The starting design is a nanobody that meets its target, a bacterial transcriptional regulator of the Crp/Fnr family, with all three CDR loops and part of its framework. Structures and binding effects alike are a prediction model's presumably reasonable guesses, not measurements.

Target: MSLSIKNRTNLIKRTQLFSSLTDFELDQLVNKMVVKQYKKNETILYEEDTNEYMYIILLGKVKVVRTTEDGKEIILAIHQSGSFFGEMSLIDGKTAPASVIATEDSLISIISKTDFFAIIFSQNKITKNLLEILCDRLRKSWDTIQLLNFNNAAQRTKMLFLMLADEYGEKTPEGIILNIKLTHQDISDMTGLTRETVTRVIDKFQKNKEITILKDKYIRLGSNFLQKDLNVLT

Starting binder: QVQLQESGGGLVQPGGSLRLSCAASGTFDRDNSLGWYRQAPGKERELVASIDGLRDTLYAESVEGRFTISRDNVKNTLYLQMNSLKPEDTAMYYCRDFGGTSWGQGTQVTVSS

This is the structural model for those sequences.
Amino acid sequence: MSLSIKNRTNLIKRTQLFSSLTDFELDQLVNKMVVKQYKKNETILYEEDTNEYMYIILLGKVKVVRTTEDGKEIILAIHQSGSFFGEMSLIDGKTAPASVIATEDSLISIISKTDFFAIIFSQNKITKNLLEILCDRLRKSWDTIQLLNFNNAAQRTKMLFLMLADEYGEKTPEGIILNIKLTHQDISDMTGLTRETVTRVIDKFQKNKEITILKDKYIRLGSNFLQKDLNVLT
Amino acid sequence: QVQLQESGGGLVQPGGSLRLSCAASGTFDRDNSLGWYRQAPGKERELVASIDGLRDTLYAESVEGRFTISRDNVKNTLYLQMNSLKPEDTAMYYCRDFGGTSWGQGTQVTVSS
């Protein structure tokens, strides 16, 4: 597939990681990349495999998952175009910490370990951007730890929706629309709740008018819902 | 299930313009990527243009600067504006929802010299 070099360069330039590069530096980088297609549900990176590449999403979406001994998936993150993955094993030399699975047909740029380090060591500004992104991911992991310490299913689900609003929220006069379509099973995998419990919590939020399920099945959070639920007052 | 119906193809002279439309029987998911593919006789389908839920676009090198992809989530419609058409643009054009599994029937674009 022969994608426009200008178009790929413009997409890479918009990413937080590479936004500080000049057009010349971006052209040099893009020429080193291989673009690969992945189908929906295809596994791109397997947990505990050796990984020698960094992956940048040009188009599509992926989920980052771990699988428990009993075969349940835990969703650790969802990444969309402009995000990257696979960098941890390149940086620390360990195996892949999680599996990465395409959630839609995706086009992904692949950078070798050698080119990754050449890029990172070539400019302090790229290294700083990488550190900031990793810090943000660490903070979100701590938010997930907090979420999992709630004993109340409604509190867990509320915390998840507040985290999703921060990342995928679109403000409207009626509240914030979560611009990511999630099934009750997806929410179950993110919260550690059973799918049946998620369904009951969602029904309760709807009855209380805290959320609205839109005609196209997207979730809108009401204004009262948007405050963080810190288990301090209950 | 979502069914796709392309329209707007036809016969046009070199340098001309066409606007393709793709309607879905259901709703395109706002966060799904959408795209246009084309297939010339005896060739494989190739991606021409794509647009994601954040409105970022990708184009094949052969069409960059001439084609513009857009989406209207209210009308649930995907568009491809094709300007400065060339004989090598002659193909059957298909729209695609990257979160789905089906193809439409396509719409024929013929650019005759």

Numbering is sequential along each chain, not by an antibody scheme. In CDR1, the binder's Asp29, Arg30 and Asp31 form salt bridges with the target's Lys181, Asp216 and Lys61, respectively. CDR2 and the nearby framework lie against the target's N-terminal segment and Leu59, while CDR3 reaches the target's Asp105 and Lys40. Each variant mutates the reference, the best binder so far.

Do glutamate in place of Ser33, lysine in place of Leu54 and glycine in place of Arg96 strengthen predicted binding? No, it gets far weaker. In the reference, CDR1's Ser33 hydrogen-bonds to the target's Glu104, CDR3's Arg96 pairs with the target's Asp105, and CDR2's Leu54 makes only glancing contact. The variant has no reliable pose, but placing an acid beside Glu104 and removing a salt bridge are both plausible costs. The reference stays.

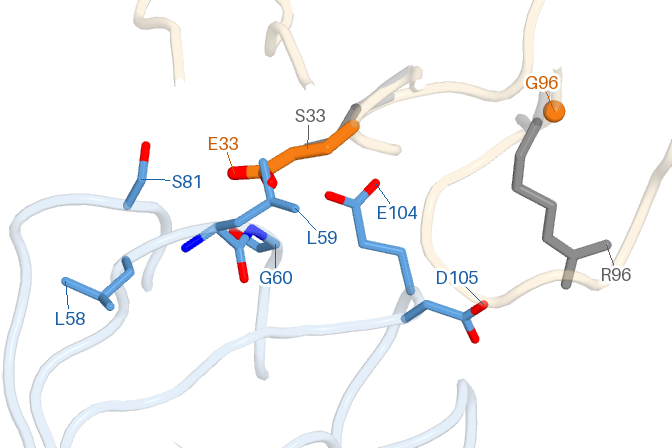
Glu33 and Gly96, laid onto the earlier pose near the target's Leu59, Glu104 and Asp105, with old side chains gray, new ones orange and target residues blue. Here and below, any dashes link polar atoms that lie close in one sampled model; only those that persist from model to model count as bonds in the text.

How is predicted binding affected by threonine in place of Asp56 and leucine in place of Phe98? Positively, and this variant becomes the reference. CDR2's Thr56 still rests on the target's Leu11 but gives up the salt bridge to Arg14. CDR3's Leu98 keeps phenylalanine's packing on the target's Leu59 and Asp105 and its backbone bond to Asp105. The binder's Asn32 gains a hydrogen bond to the target's Lys61, though contacts lapse elsewhere. Smaller or less charged side chains may fit better here, but neither mutation is isolated.

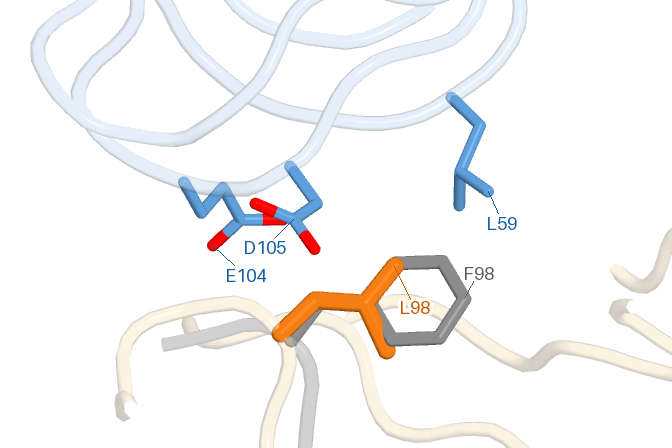
Leucine in place of Phe98, with the target's Leu59, Glu104 and Asp105.

Compared with the reference, does a variant with glutamine in place of Leu54 and lysine in place of Gly100 have improved predicted binding? Yes, and both mutations are carried forward. Leu54 packs against the target's Gln80, whereas Gln54 only grazes Gln80 and Ser81. CDR3 position 100 has no lasting contact before or after. A polar residue may suit this polar edge, but the contacts do not explain the gain.

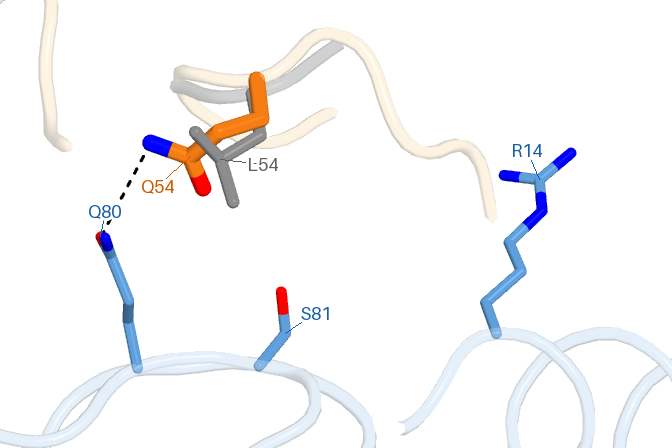
Glutamine in place of Leu54, with the target's Arg14, Gln80 and Ser81.

Do phenylalanine in place of Arg30, isoleucine in place of Leu58 and threonine in place of Tyr59 damage predicted binding? They do, severely, and the reference stands. Arg30 pairs with the target's Asp216 and hydrogen-bonds to Asn179 and Tyr218, while Phe30 merely brushes Tyr218. The binder's Ile58 stays in the same hydrophobic patch, and its Thr59 keeps the backbone bond to the target's Asn7. Losing arginine's polar contacts is the likeliest cause.

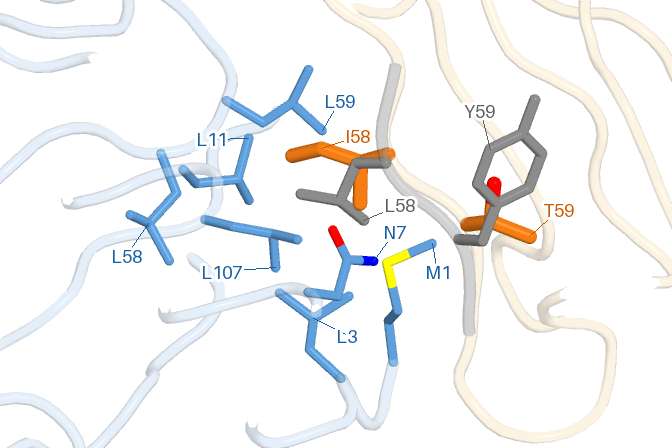
Ile58 and Thr59 of the binder, with the target's Met1, Leu3, Asn7, Leu11 and Leu59.

Is the target predicted to be bound less tightly with glutamate in place of Asp52 and phenylalanine in place of Leu98? Yes, much less tightly, so neither is kept. CDR2's Glu52 preserves the hydrogen bond to the target's Ser81, and Phe98 keeps leucine's contacts while also touching the target's Glu104. However, the binder's Asn32, Ser50 and Leu58 lose contacts with the target's Lys61, Leu59 and Met1, respectively. The larger side chains may push their neighbours out of position.

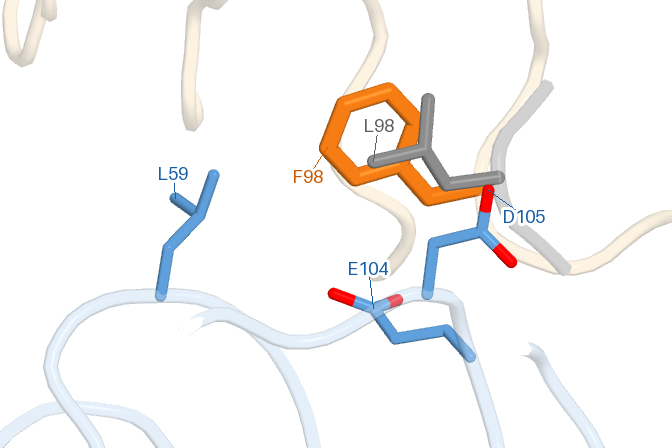
Phenylalanine in place of Leu98, with the target's Leu59, Glu104 and Asp105.

Does threonine in place of both Asp31 and Asn32 strengthen predicted binding? No, it falls sharply, and the reference is unchanged. Thr31 can hydrogen-bond to the target's Lys61 and Tyr218, but lacks aspartate's salt bridge to Lys61 and its bond to the Lys181 backbone. Thr32 loses its own bond to Lys61, and the binder's Arg30 lets go of the target's Asn179. Despite new contacts elsewhere, hydroxyl groups seem a poor substitute in this charged network.

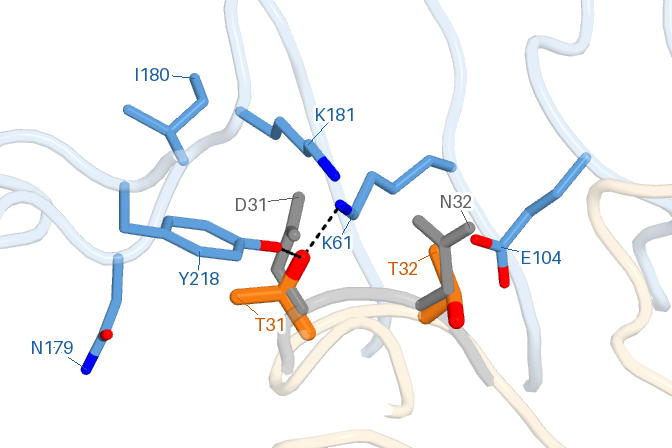
Thr31 and Thr32, with the target's Lys61, Glu104, Lys181 and Tyr218.

How is predicted binding affected by tyrosine in place of Asn32 and asparagine in place of Leu98? Very negatively, and both are dropped. Tyr32 lies against the target's Lys61 and Glu104 instead of hydrogen-bonding to Lys61. Asn98 turns to the target's Glu104, abandoning the packing on Leu59 and the backbone bond to Asp105. The binder's Lys100 also ends up near the target's like-charged Lys181. A polar residue at 98 probably cannot cover Leu59 as leucine does, though Tyr32 may share the blame.

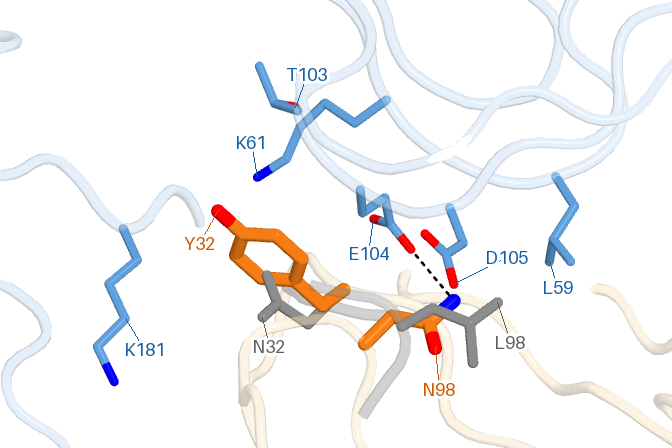
Asn98 and Tyr32, with the target's Leu59, Lys61, Glu104 and Asp105.

Against the reference, is predicted binding improved by threonine in place of Asp29, threonine in place of Ser50 and isoleucine in place of Arg96? No, it declines steeply, and the reference holds. No trustworthy pose emerges. The mutations remove the charges that pair with the target's Lys181 and Asp105, and add a methyl group where CDR2's Ser50 meets the target's Leu59. Lost salt bridges or crowding could be responsible.

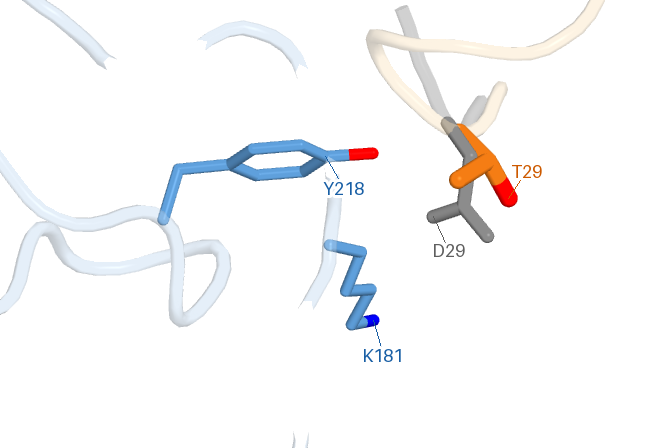
Threonine in place of Asp29, with the target's Lys181 and Tyr218.

Do arginine in place of Asp31, glutamine in place of Ser33 and arginine in place of Gly99 damage predicted binding? They do, badly, and none is retained. The model cannot place this variant with confidence. In the reference, Asp31 pairs with the target's Lys61, Ser33 bonds to the target's Glu104, and the Gly99 backbone bonds to the target's Lys40. Both arginines thus bring positive charge toward lysines, suggesting repulsion, and all the replacements need more room.

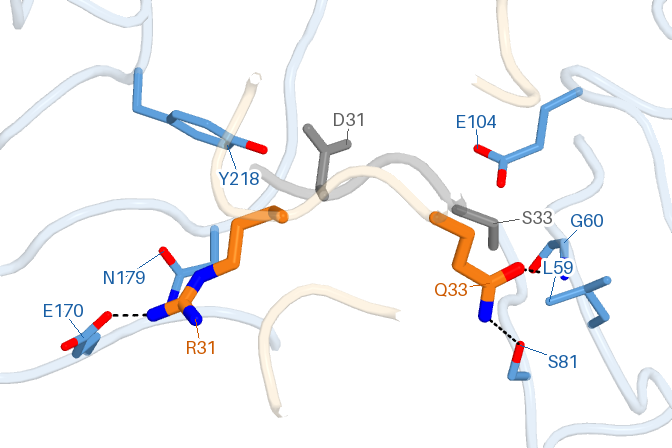
Arg31 and Gln33, with the target's Leu59, Glu104, Asn179 and Tyr218.

Is the target predicted to be bound less tightly with threonine in place of Asp52, serine in place of Gly53 and isoleucine in place of Leu58? No, more tightly, making this the new reference. Thr52 gives up the hydrogen bond to the target's Ser81, and Ser53 only skims the target's Gln80. Ile58 keeps the target's Met1, Leu3 and Leu11 while trading Leu107 for Leu59. Its branched shape may suit the patch, or shedding a charge near Leu59 may help. Isoleucine is evidently tolerated, which points to its companions in the earlier Phe30 variant.

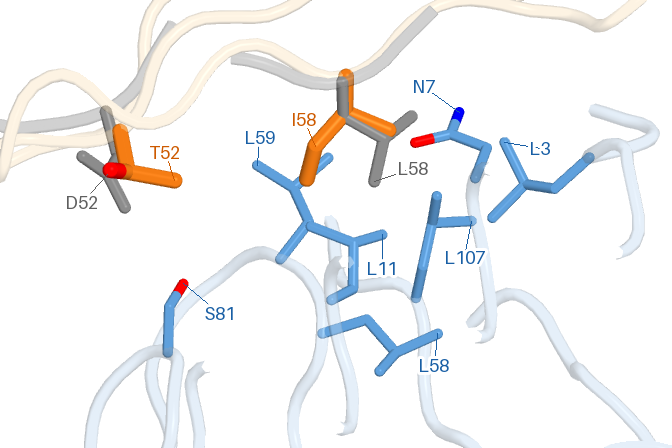
Ile58 and Thr52 of the binder, with the target's Leu3, Leu11, Leu59, Ser81 and Leu107.

Does proline in place of both Ser53 and Thr57 strengthen predicted binding? No, it stays about the same, so the reference remains. Pro53 loses a faint contact with the target's Gln80, and Pro57 gains one with the target's Asn7. These CDR2 positions contribute little direct contact, and the loop apparently accepts proline's rigidity.

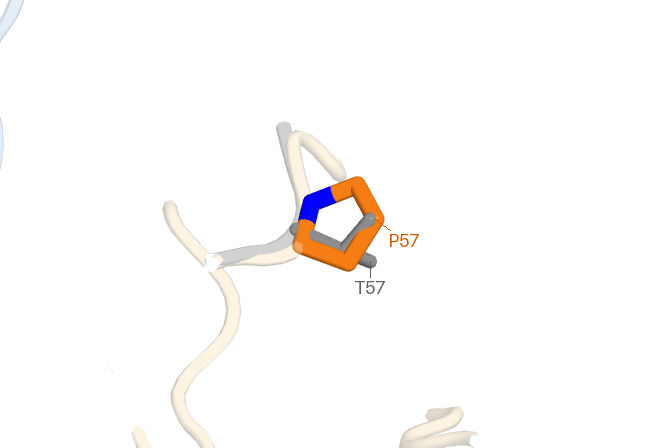
Proline in place of Thr57, with no target residue close enough to draw.

How is predicted binding affected by asparagine in place of Arg30 and methionine in place of Asp31? Strongly for the worse, and neither is adopted. Asn30 keeps the hydrogen bonds to the target's Asn179 and Tyr218 but loses the salt bridge to Asp216. Met31 packs on the target's Tyr168, Asn179 and Ile180 but cannot pair with Lys61. The binder's Asp29 also loses its salt bridge to the target's Lys181. New packing and hydrogen bonds apparently cannot replace CDR1's charge pairs.

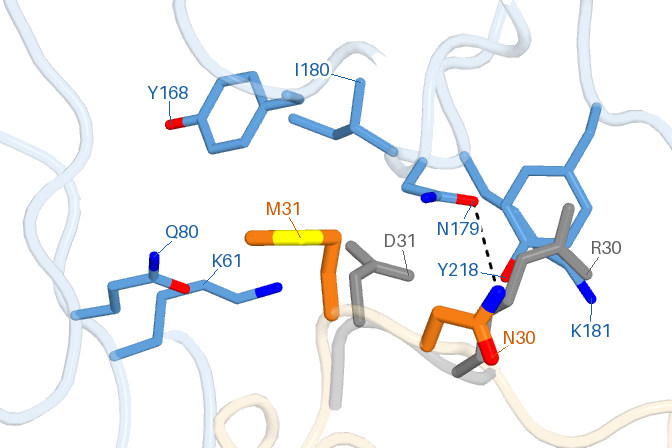
Met31 and Asn30, with the target's Lys61, Tyr168, Asn179, Ile180 and Tyr218.

Compared with the reference, do glycine in place of Ser33, leucine in place of Ile58 and arginine in place of Gly99 improve predicted binding? No, it declines greatly, and the reference is kept. Gly33 holds the target's Glu104 by its backbone alone, and the binder's Leu58 swaps the target's Leu59 for Leu107. Arg99 gains contacts but sits near the target's Lys61, which loses its bond to the binder's Asn32. Since leucine served at 58 in earlier references, the missing hydroxyl and the charge clash are likelier causes.

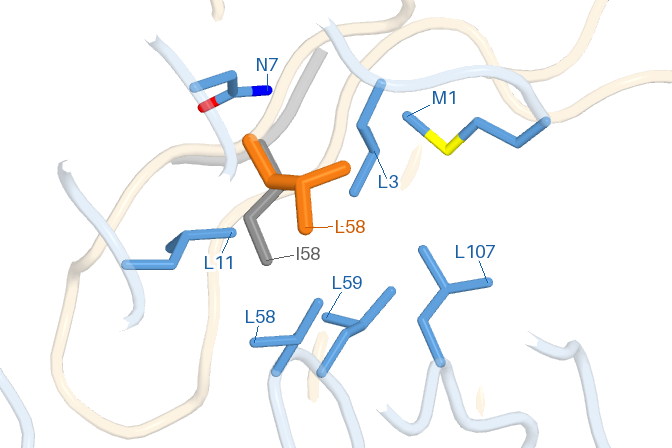
Leucine in place of Ile58, with the target's Met1, Leu3, Leu11, Leu59 and Leu107.

Do asparagine in place of Asp31, aspartate in place of Ser50 and arginine in place of Ser53 damage predicted binding? They do, heavily, and the reference is retained. Without a dependable pose, the causes are uncertain. Asn31 has aspartate's shape but no charge to pair with the target's Lys61, Asp50 would press a charge against the target's hydrophobic Leu59, and Arg53 adds bulk near the target's Gln80.

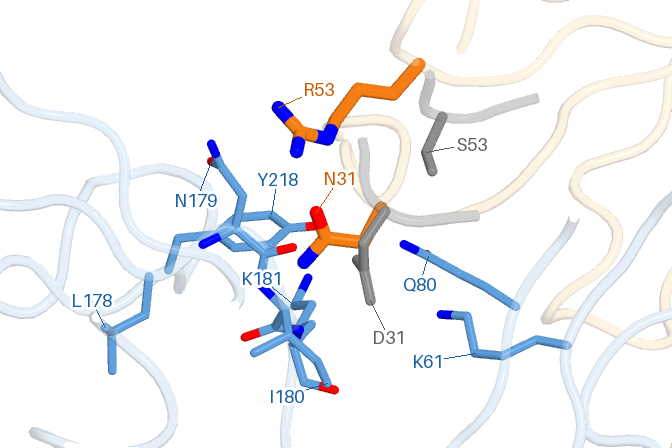
Asn31 and Arg53, laid onto the earlier pose with the target's Lys61, Gln80, Lys181 and Tyr218.

The best design overall carries Thr52, Ser53, Gln54, Thr56, Ile58, Leu98 and Lys100. It is predicted to bind far better than the start, with a confidently modelled interface.

Final binder: QVQLQESGGGLVQPGGSLRLSCAASGTFDRDNSLGWYRQAPGKERELVASITSQRTTIYAESVEGRFTISRDNVKNTLYLQMNSLKPEDTAMYYCRDLGKTSWGQGTQVTVSS

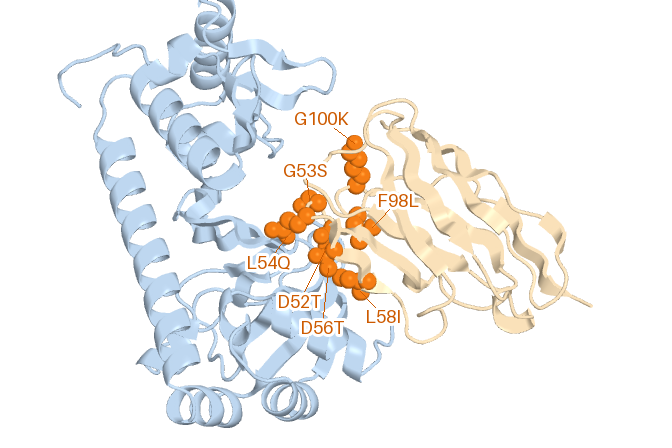
The final complex, with the target pale blue, the binder pale orange and side chains that differ from the start as orange spheres.

The predictions favor a binder that matches this target's charges: Asp29, Arg30 and Asp31 facing the target's Lys181, Asp216 and Lys61, and Arg96 facing its Asp105. Every variant altering one of these fares far worse, although always alongside other mutations. Small polar side chains suit binder positions 32 and 33, where asparagine and serine hydrogen-bond to the target's Lys61 and Glu104. Around the target's Leu59 and N-terminal patch, the predictions favor aliphatic packing from Ile58 and Leu98, with a small Ser50 alongside. Binder positions 52 to 57 are more permissive, and the best design keeps them uncharged. The things to avoid appear to be breaking the CDR1 salt bridges, bringing positive charge toward the target's Lys61, and putting bulk or charge against its Leu59.